# Design review of a minibinder against RecX

The target is regulatory protein RecX from Alphaproteobacteria.

Target sequence: MISEYLKKYSYYYLTRYSVTKKKFENILKRKISKDYFQKKISTEEKNKYISEIPEIVDHHKKNGCFNEKNLIDLKINSLIEKGYSLKKIKISLIKLCFNKEILDTKMSSLYSNERLNYDLMENFFNRSKIFINNAQKKNDFKKILNKFINMGFEYNESLDYLKQKLNFYDHP

Starting binder sequence: MSERERRRRESLELQLEDRLERLKTLFQQASSELRDYERPAASSGSSSGDDTRKPVKEMRRIIPFIADAIPRVERRLARLERQ

The two are predicted to dock like this:
Amino acid sequence: MISEYLKKYSYYYLTRYSVTKKKFENILKRKISKDYFQKKISTEEKNKYISEIPEIVDHHKKNGCFNEKNLIDLKINSLIEKGYSLKKIKISLIKLCFNKEILDTKMSSLYSNERLNYDLMENFFNRSKIFINNAQKKNDFKKILNKFINMGFEYNESLDYLKQKLNFYDHP
Amino acid sequence: MSERERRRRESLELQLEDRLERLKTLFQQASSELRDYERPAASSGSSSGDDTRKPVKEMRRIIPFIADAIPRVERRLARLERQ
Repeated sequence: MISEYLKKYSYYYLTRYSVTKKKFENILKRKISKDYFQKKISTEEKNKYISEIPEIVDHHKKNGCFNEKNLIDLKINSLIEKGYSLKKIKISLIKLCFNKEILDTKMSSLYSNERLNYDLMENFFNRSKIFINNAQKKNDFKKILNKFINMGFEYNESLDYLKQKLNFYDHP
Repeated sequence: MSERERRRRESLELQLEDRLERLKTLFQQASSELRDYERPAASSGSSSGDDTRKPVKEMRRIIPFIADAIPRVERRLARLERQ
């Protein structure tokens, strides 16, 4: 029998957030641990609630709450919109505990799209216009390039993109 | 509207559609659990009460919480679709 404690928290959480099954398990463990540390629940209650996690997670899984194939597409689209590099997208998806086979399949598909990396650099450039404009006023191209590298874009591709976008070419 | 703005709107629409579907699923799930808790085991007052009554009380609180979120998401989605 699942406690009201876990049932209540699970419904409130899943109403607000879309998560993987594994991430949700970790969230429940963290909630129980936090409440125990804050002395809101006893040692006996903590152990009981931890033992209930598999059942409450399976309950929501059977009702369709963890569609990882759909969720990974939503997260990828959101990260593309924010101007993330493919490297940063992969790191973000790993942190969300996606199934490795689903993640590897999606990342392979993204890497095979040659135009996507330039579209991501374009998105990042447009999101960073204030920074870029300020660095251009100071003739600090290296600062702009470093910002792209720190965002996970490859050096040569970033250099070629920025030279063309900013009309800055090397002397022959 | 620029292509970048179109992609941003479409991404947000997909996110809101996913959330709306999840809210409706959770509403149906919680409502079903409430029906099961309220179903009498027999024709007369055979329930001992307190442990059974606690799950019913929480289900009655959770259902309106989910139901209130649904129209807010629907309105936001409708605004995006009109752009």

All structures and effects on binding described here are computed predictions, not measurements.

## Around target Tyr11 and Thr15

The first design makes the substitution Gln29Lys in helix 1 of the starting binder, where the glutamine hydrogen-bonds to target Tyr11, His59 and His60 and rests against Asn63. The predicted verdict is reduced binding. Lysine keeps only the Asn63 contact, probably because it cannot both donate and accept hydrogen bonds as an amide does. The starting binder remains the template, the best design so far, which is replaced only when a variant improves on it.

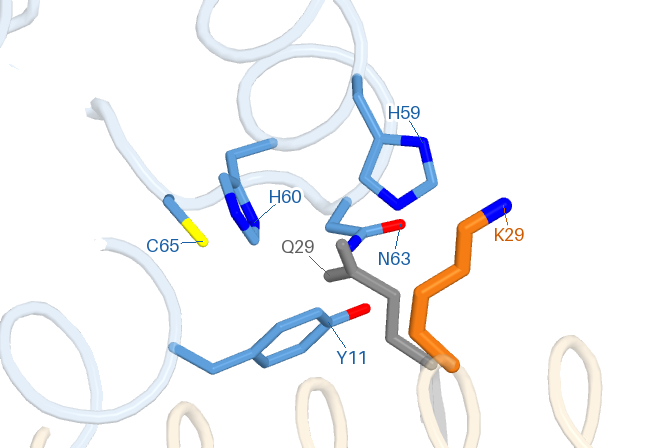
Gln29Lys beside target Tyr11, His59, His60 and Asn63, with the old side chain gray, the new one orange and target residues blue. Only one of the repeated predictions is pictured each time, with dashes for its possible hydrogen bonds; a bond that most other predictions lack is treated as absent in the text.

Leu26Asn changes a helix 1 leucine that nestles among target Tyr11, Leu14, Thr15 and Cys65. One would expect this variant to bind far more weakly than the template. It cannot be placed reliably on the target, and the likely reason is that a polar amide is costly to bury in this largely nonpolar pocket.

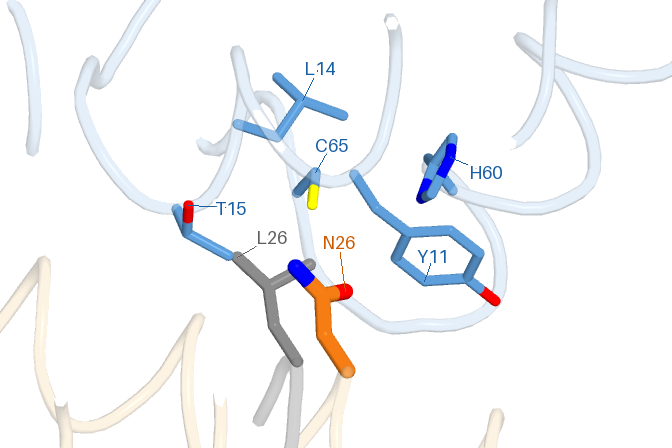
Leu26Asn among target Tyr11, Leu14, Thr15 and Cys65.

The next design pairs Pro55Ala with Glu58Tyr in helix 3. The proline has no lasting target contact, while the glutamate lies against target Lys8 and the similarly charged Glu4. According to the structural model, the pair leaves binding about the same. Ala55 grazes target Glu4, and Tyr58 meets target Lys8 and Tyr11, hydrogen-bonding to the Lys8 backbone. Hydrogen bonds shift along helix 1, and binder Ile62 and Phe65 lose target Tyr11 and Tyr12, respectively. Gains and losses may cancel, and the pair is set aside.

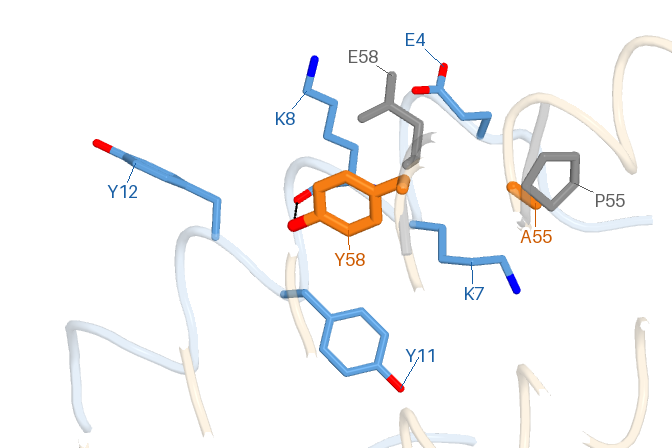
Pro55Ala and Glu58Tyr with target Glu4, Lys8, Tyr11 and Tyr12.

Arg19Tyr replaces a helix 1 arginine that only brushes target Thr15 and Arg16. The prediction marks this variant as strongly affinity-lowering, and no dependable binding arrangement emerges. The arginine's sparse contacts do not explain so large a loss, though a rigid ring may not fit where a flexible chain does.

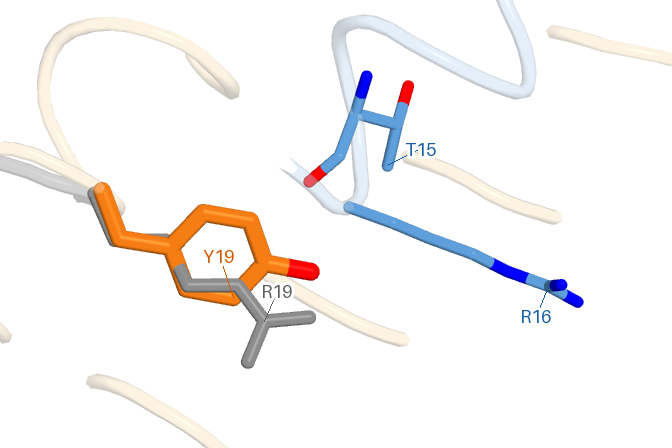
Arg19Tyr, laid onto the template's pose, near target Thr15 and Arg16.

Leu26Tyr returns to the leucine seated among target Tyr11, Leu14, Thr15 and Cys65. Its computed effect is much weaker target engagement than the template's, with no trustworthy complex to inspect. Taken with the asparagine result, this suggests a pocket that needs a nonpolar side chain of about leucine's size.

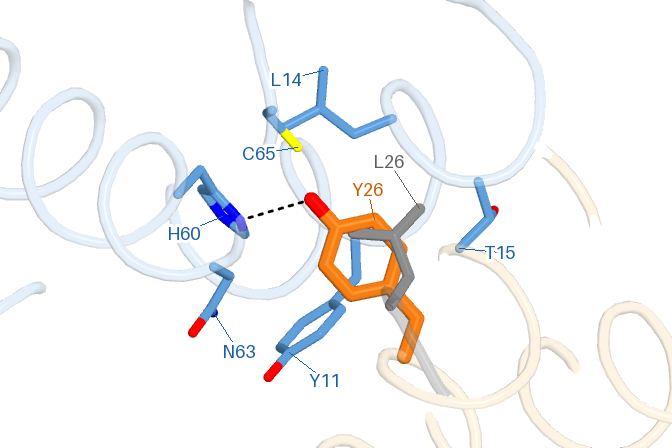
Leu26Tyr among target Tyr11, Leu14, Thr15 and Cys65.

## Along the target's first helix

Pro55Ala now appears alone, at a helix 3 position with no persistent target contact. The predicted verdict is improved binding, and this design becomes the template. Alanine makes no steady contact either, so the contacts do not explain the gain. Proline lacks a backbone amide hydrogen, and replacing it may steady helix 3. The result also suggests that Glu58Tyr offsets this benefit in the earlier pair.

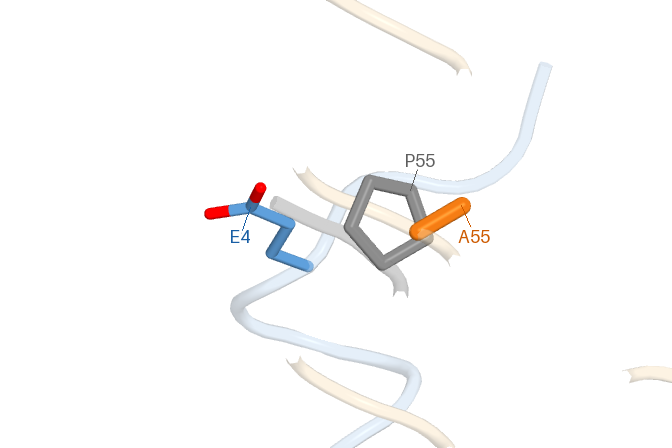
Pro55Ala near target Glu4.

Ser47Leu and Arg61Glu change a loop serine with no regular partner and a helix 3 arginine that skims target Tyr12. One would expect this variant to bind about as tightly as the template. Leu47 reaches target Met1, and Glu61 forms a salt bridge with target Lys8. However, binder Lys54, Met59 and Ile62 lose target Glu4, Lys7 and Tyr12, respectively, which may cancel the better charge match. Neither substitution is kept.

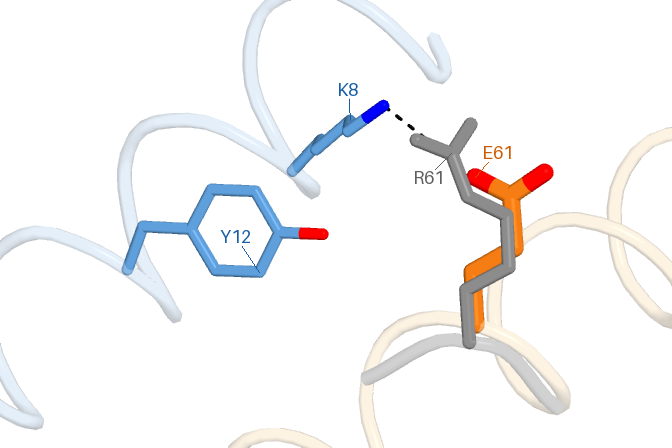
Arg61Glu with target Lys8 and Tyr12.

Leu23Ser alters a helix 1 leucine resting on target Thr15. According to the structural model, it greatly decreases binding, leaving the binder's placement uncertain. Serine is probably too small and polar to cover the threonine's methyl group, and the leucine may also support the binder's own fold.

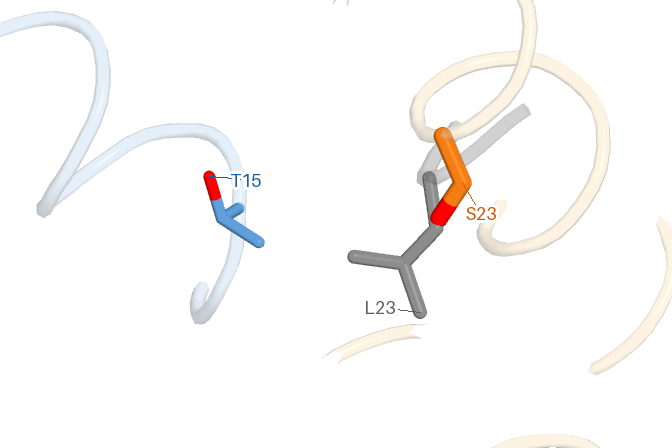
Leu23Ser beside target Thr15.

Lys54Arg exchanges a helix 3 residue lying against target Glu4. The variant is predicted to be affinity-preserving and is not adopted. Arginine keeps that contact, while binder Leu26 loses touch with target Cys65. Either long, positive side chain seems adequate beside the glutamate.

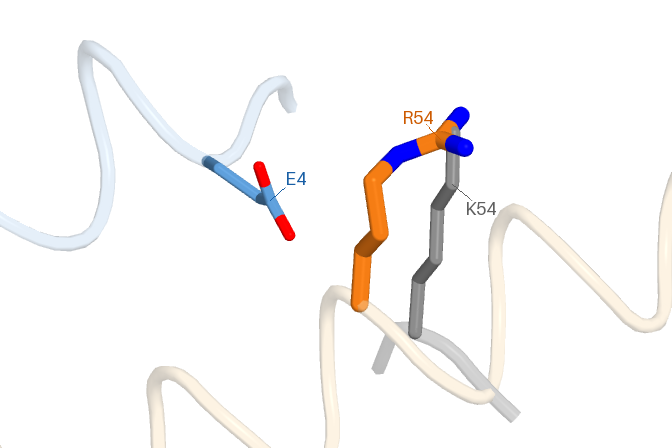
Lys54Arg beside target Glu4.

Glu33Tyr replaces a helix 1 glutamate that forms a salt bridge with target Lys7 and hydrogen bonds with Tyr11 and His59. Modelled target engagement falls far below the template's, and no convincing bound position is found. A neutral ring cannot reproduce the salt bridge, and its bulk may disrupt the surrounding polar network.

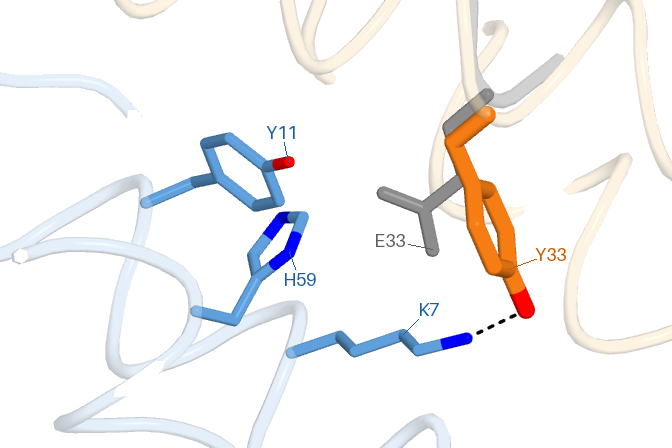
Glu33Tyr with target Lys7, Tyr11 and His59.

## Toward target Leu74 and Glu81

Asp18Leu and Ile62Val come together. The helix 1 aspartate hydrogen-bonds to target Ser18 and Asn70 and touches Leu74, while the helix 3 isoleucine sits against target Tyr11 and Tyr12. The computed verdict is essentially unchanged binding, so the template stays. Leu18 contacts target Asn70 and Leu74 without the hydrogen bonds, and Val62 keeps both tyrosines. Binder Gln15 gains target Leu74, but binder Arg7 loses a salt bridge to target Glu81, and binder Leu26 loses target Thr15. New nonpolar contact may roughly repay these losses.

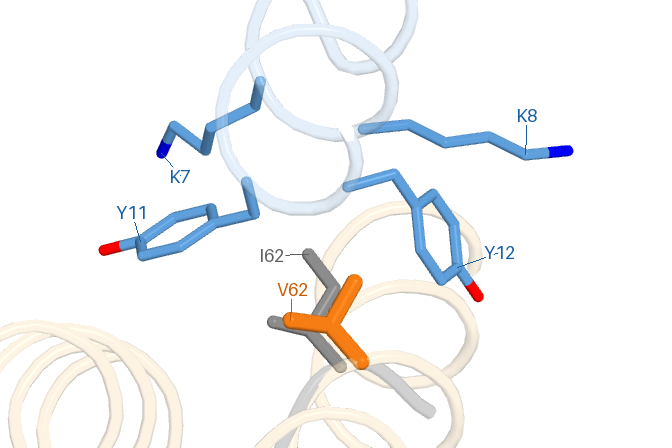
Ile62Val with target Lys7, Lys8, Tyr11 and Tyr12.

Gln15Ile changes a helix 1 glutamine at the fringe of target Leu74 and Ser78. One would expect the variant to bind about as tightly as the template, and it is not retained. Isoleucine only grazes Leu74, apparently burying too little surface to matter.

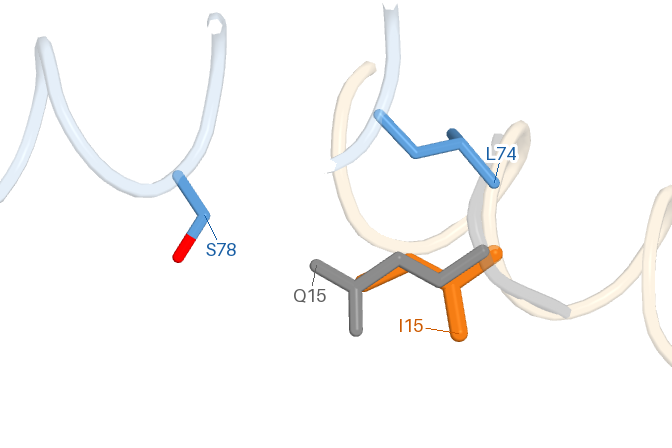
Gln15Ile near target Leu74 and Ser78.

One helical turn away, Ser11Ile replaces a serine in faint contact with target Asn77 and Ser78. According to the structural model, it increases binding, and it joins Ala55 in the template. Isoleucine lies against target Asn77, Ser78 and Glu81. It probably fills a gap that serine leaves open, since even polar residues offer carbon surfaces for packing.

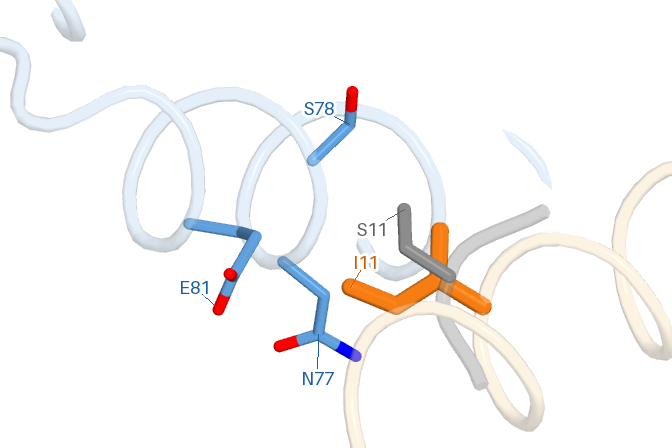
Ser11Ile with target Asn77, Ser78 and Glu81.

## The target's loops and neighboring tyrosines

Arg22Ala is paired with Phe65Tyr. The helix 1 arginine hydrogen-bonds to the backbone of target Leu14 and Tyr17 and touches Ser18, while the helix 3 phenylalanine covers target Tyr12 and Thr15. The prediction classes this variant as affinity-preserving, and neither substitution carries forward. Ala22 has no stable contact, whereas Tyr65 keeps both partners. Binder Leu14 loses target Leu74, and binder Asp18 loses its bond to target Ser18. The arginine's bonds seem dispensable, unless the tyrosine compensates for them.

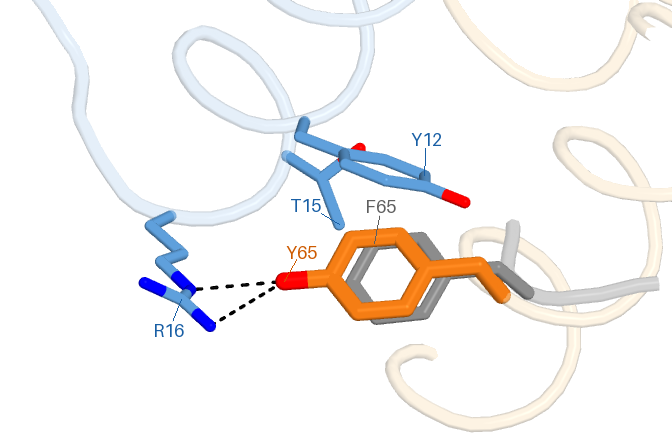
Phe65Tyr with target Tyr12, Thr15 and Arg16.

Ser32Arg lengthens a helix 1 residue with no consistent target contact. Predicted target engagement is comparable to that of the template, which stays. Arginine adds a hydrogen bond to target Asn63, but such a bond may barely repay the cost of displacing water and fixing a flexible chain.

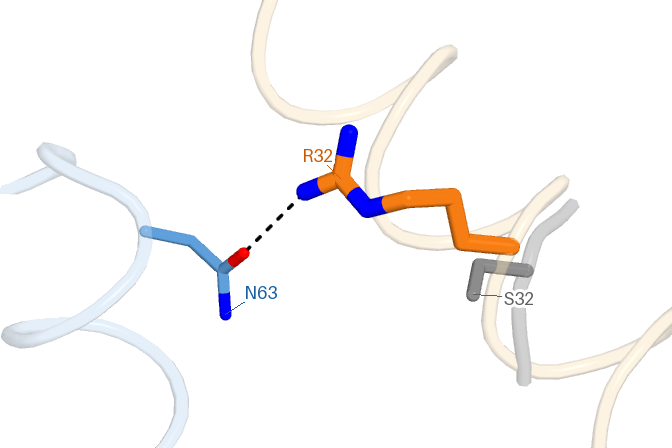
Ser32Arg near target Asn63.

Asp18His and Arg22Thr alter successive turns of helix 1. The aspartate bonds to target Ser18 and Asn70 and touches Leu74, while the arginine bonds to the backbone of target Leu14 and Tyr17. The predicted verdict is improved binding, and both enter the template. His18 keeps the bond to target Asn70 and lies against Asn67, Leu71 and Leu74, while Thr22 merely skims target Leu14 and Cys65. Binder Arg19 now bonds to target Ser18 and the Leu14 backbone and rests on Tyr17, although binder Leu26 and Lys54 lose target Thr15 and Glu4, respectively. Broader packing by histidine and Arg19 taking over from Arg22 may both contribute, but neither substitution can be credited alone.

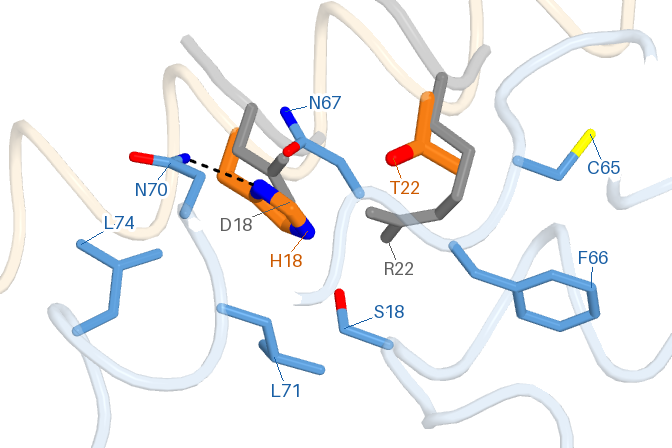
Asp18His and Arg22Thr with target Ser18, Cys65, Asn67, Asn70, Leu71 and Leu74.

Glu33Met revisits the glutamate that pairs with target Lys7 and, in this template, hydrogen-bonds to Tyr11. One would expect this variant to bind more weakly than the template, so glutamate stays. Methionine touches target Lys7 and His59 without either polar bond, and binder Tyr37 loses target Met1. As with tyrosine here, packing seems unable to replace the carboxylate.

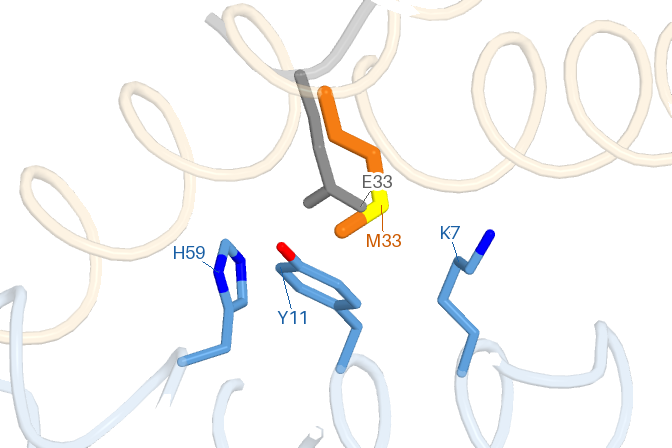
Glu33Met with target Lys7, Tyr11 and His59.

Gln15Glu and Phe65Met change a glutamine now resting on target Leu74 and a phenylalanine spanning target Tyr12, Thr15 and Arg16. According to the structural model, binding is largely unaffected, and the template is retained. Glu15 keeps target Leu74, Met65 settles against target Tyr11 and Tyr12, and binder Ile62 gains target Lys7. Position 65 appears to accept several large, mostly nonpolar side chains.

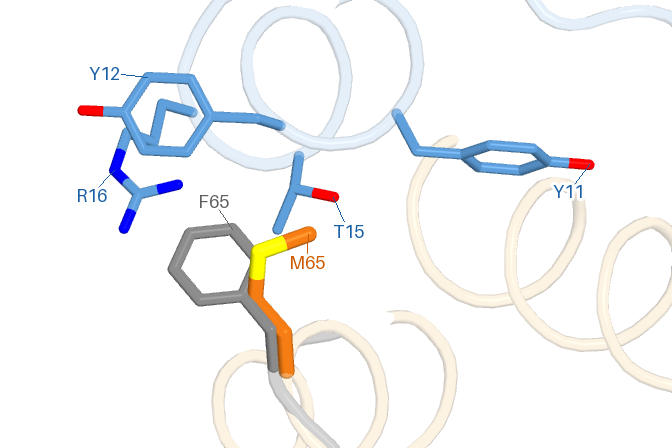
Phe65Met with target Tyr11, Tyr12, Thr15 and Arg16.

## The whole interface

The best design carries Ser11Ile, Asp18His, Arg22Thr and Pro55Ala. It is predicted to bind far better than the starting binder, and its interface is modelled with confidence.

Final binder sequence: MSERERRRREILELQLEHRLETLKTLFQQASSELRDYERPAASSGSSSGDDTRKAVKEMRRIIPFIADAIPRVERRLARLERQ

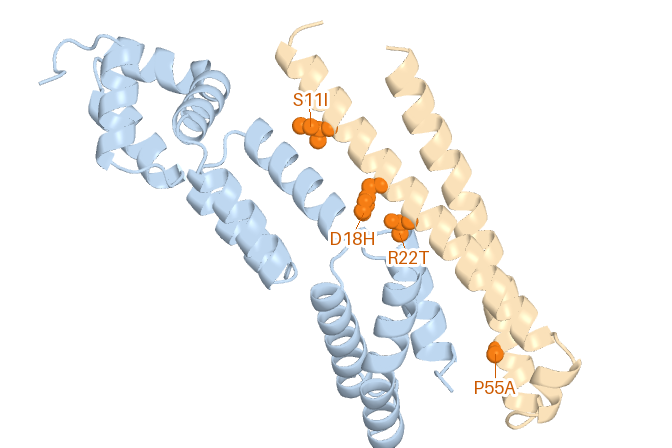
The final complex, with the target pale blue, the binder pale orange and the side chains that differ from the start as orange spheres.

The predictions favor a binder anchored through helix 1, with leucine at 23 against target Thr15 and at 26 against target Tyr11, Leu14 and Cys65. Beside these, they favor an amide at 29 for target Tyr11, His59 and His60, and a carboxylate at 33 for target Lys7. Isoleucine at 11 adds packing around target Ser78. Histidine at 18, together with threonine at 22, suits the patch around target Asn70 and Leu74, with arginine at 19 bonding to the target's backbone.

Helix 3 fares better with alanine than proline at 55. It covers target Tyr11 and Tyr12 with nonpolar side chains at 59, 62, 65 and 66, and paired substitutions suggest some latitude at 62 and 65.

The predictions argue against small polar residues at 23 or 26, tyrosine at 19, 26 or 33, lysine at 29, and loss of the negative charge at 33. Designs that add polar contacts from positions 32, 58 or 61 bring no net predicted gain.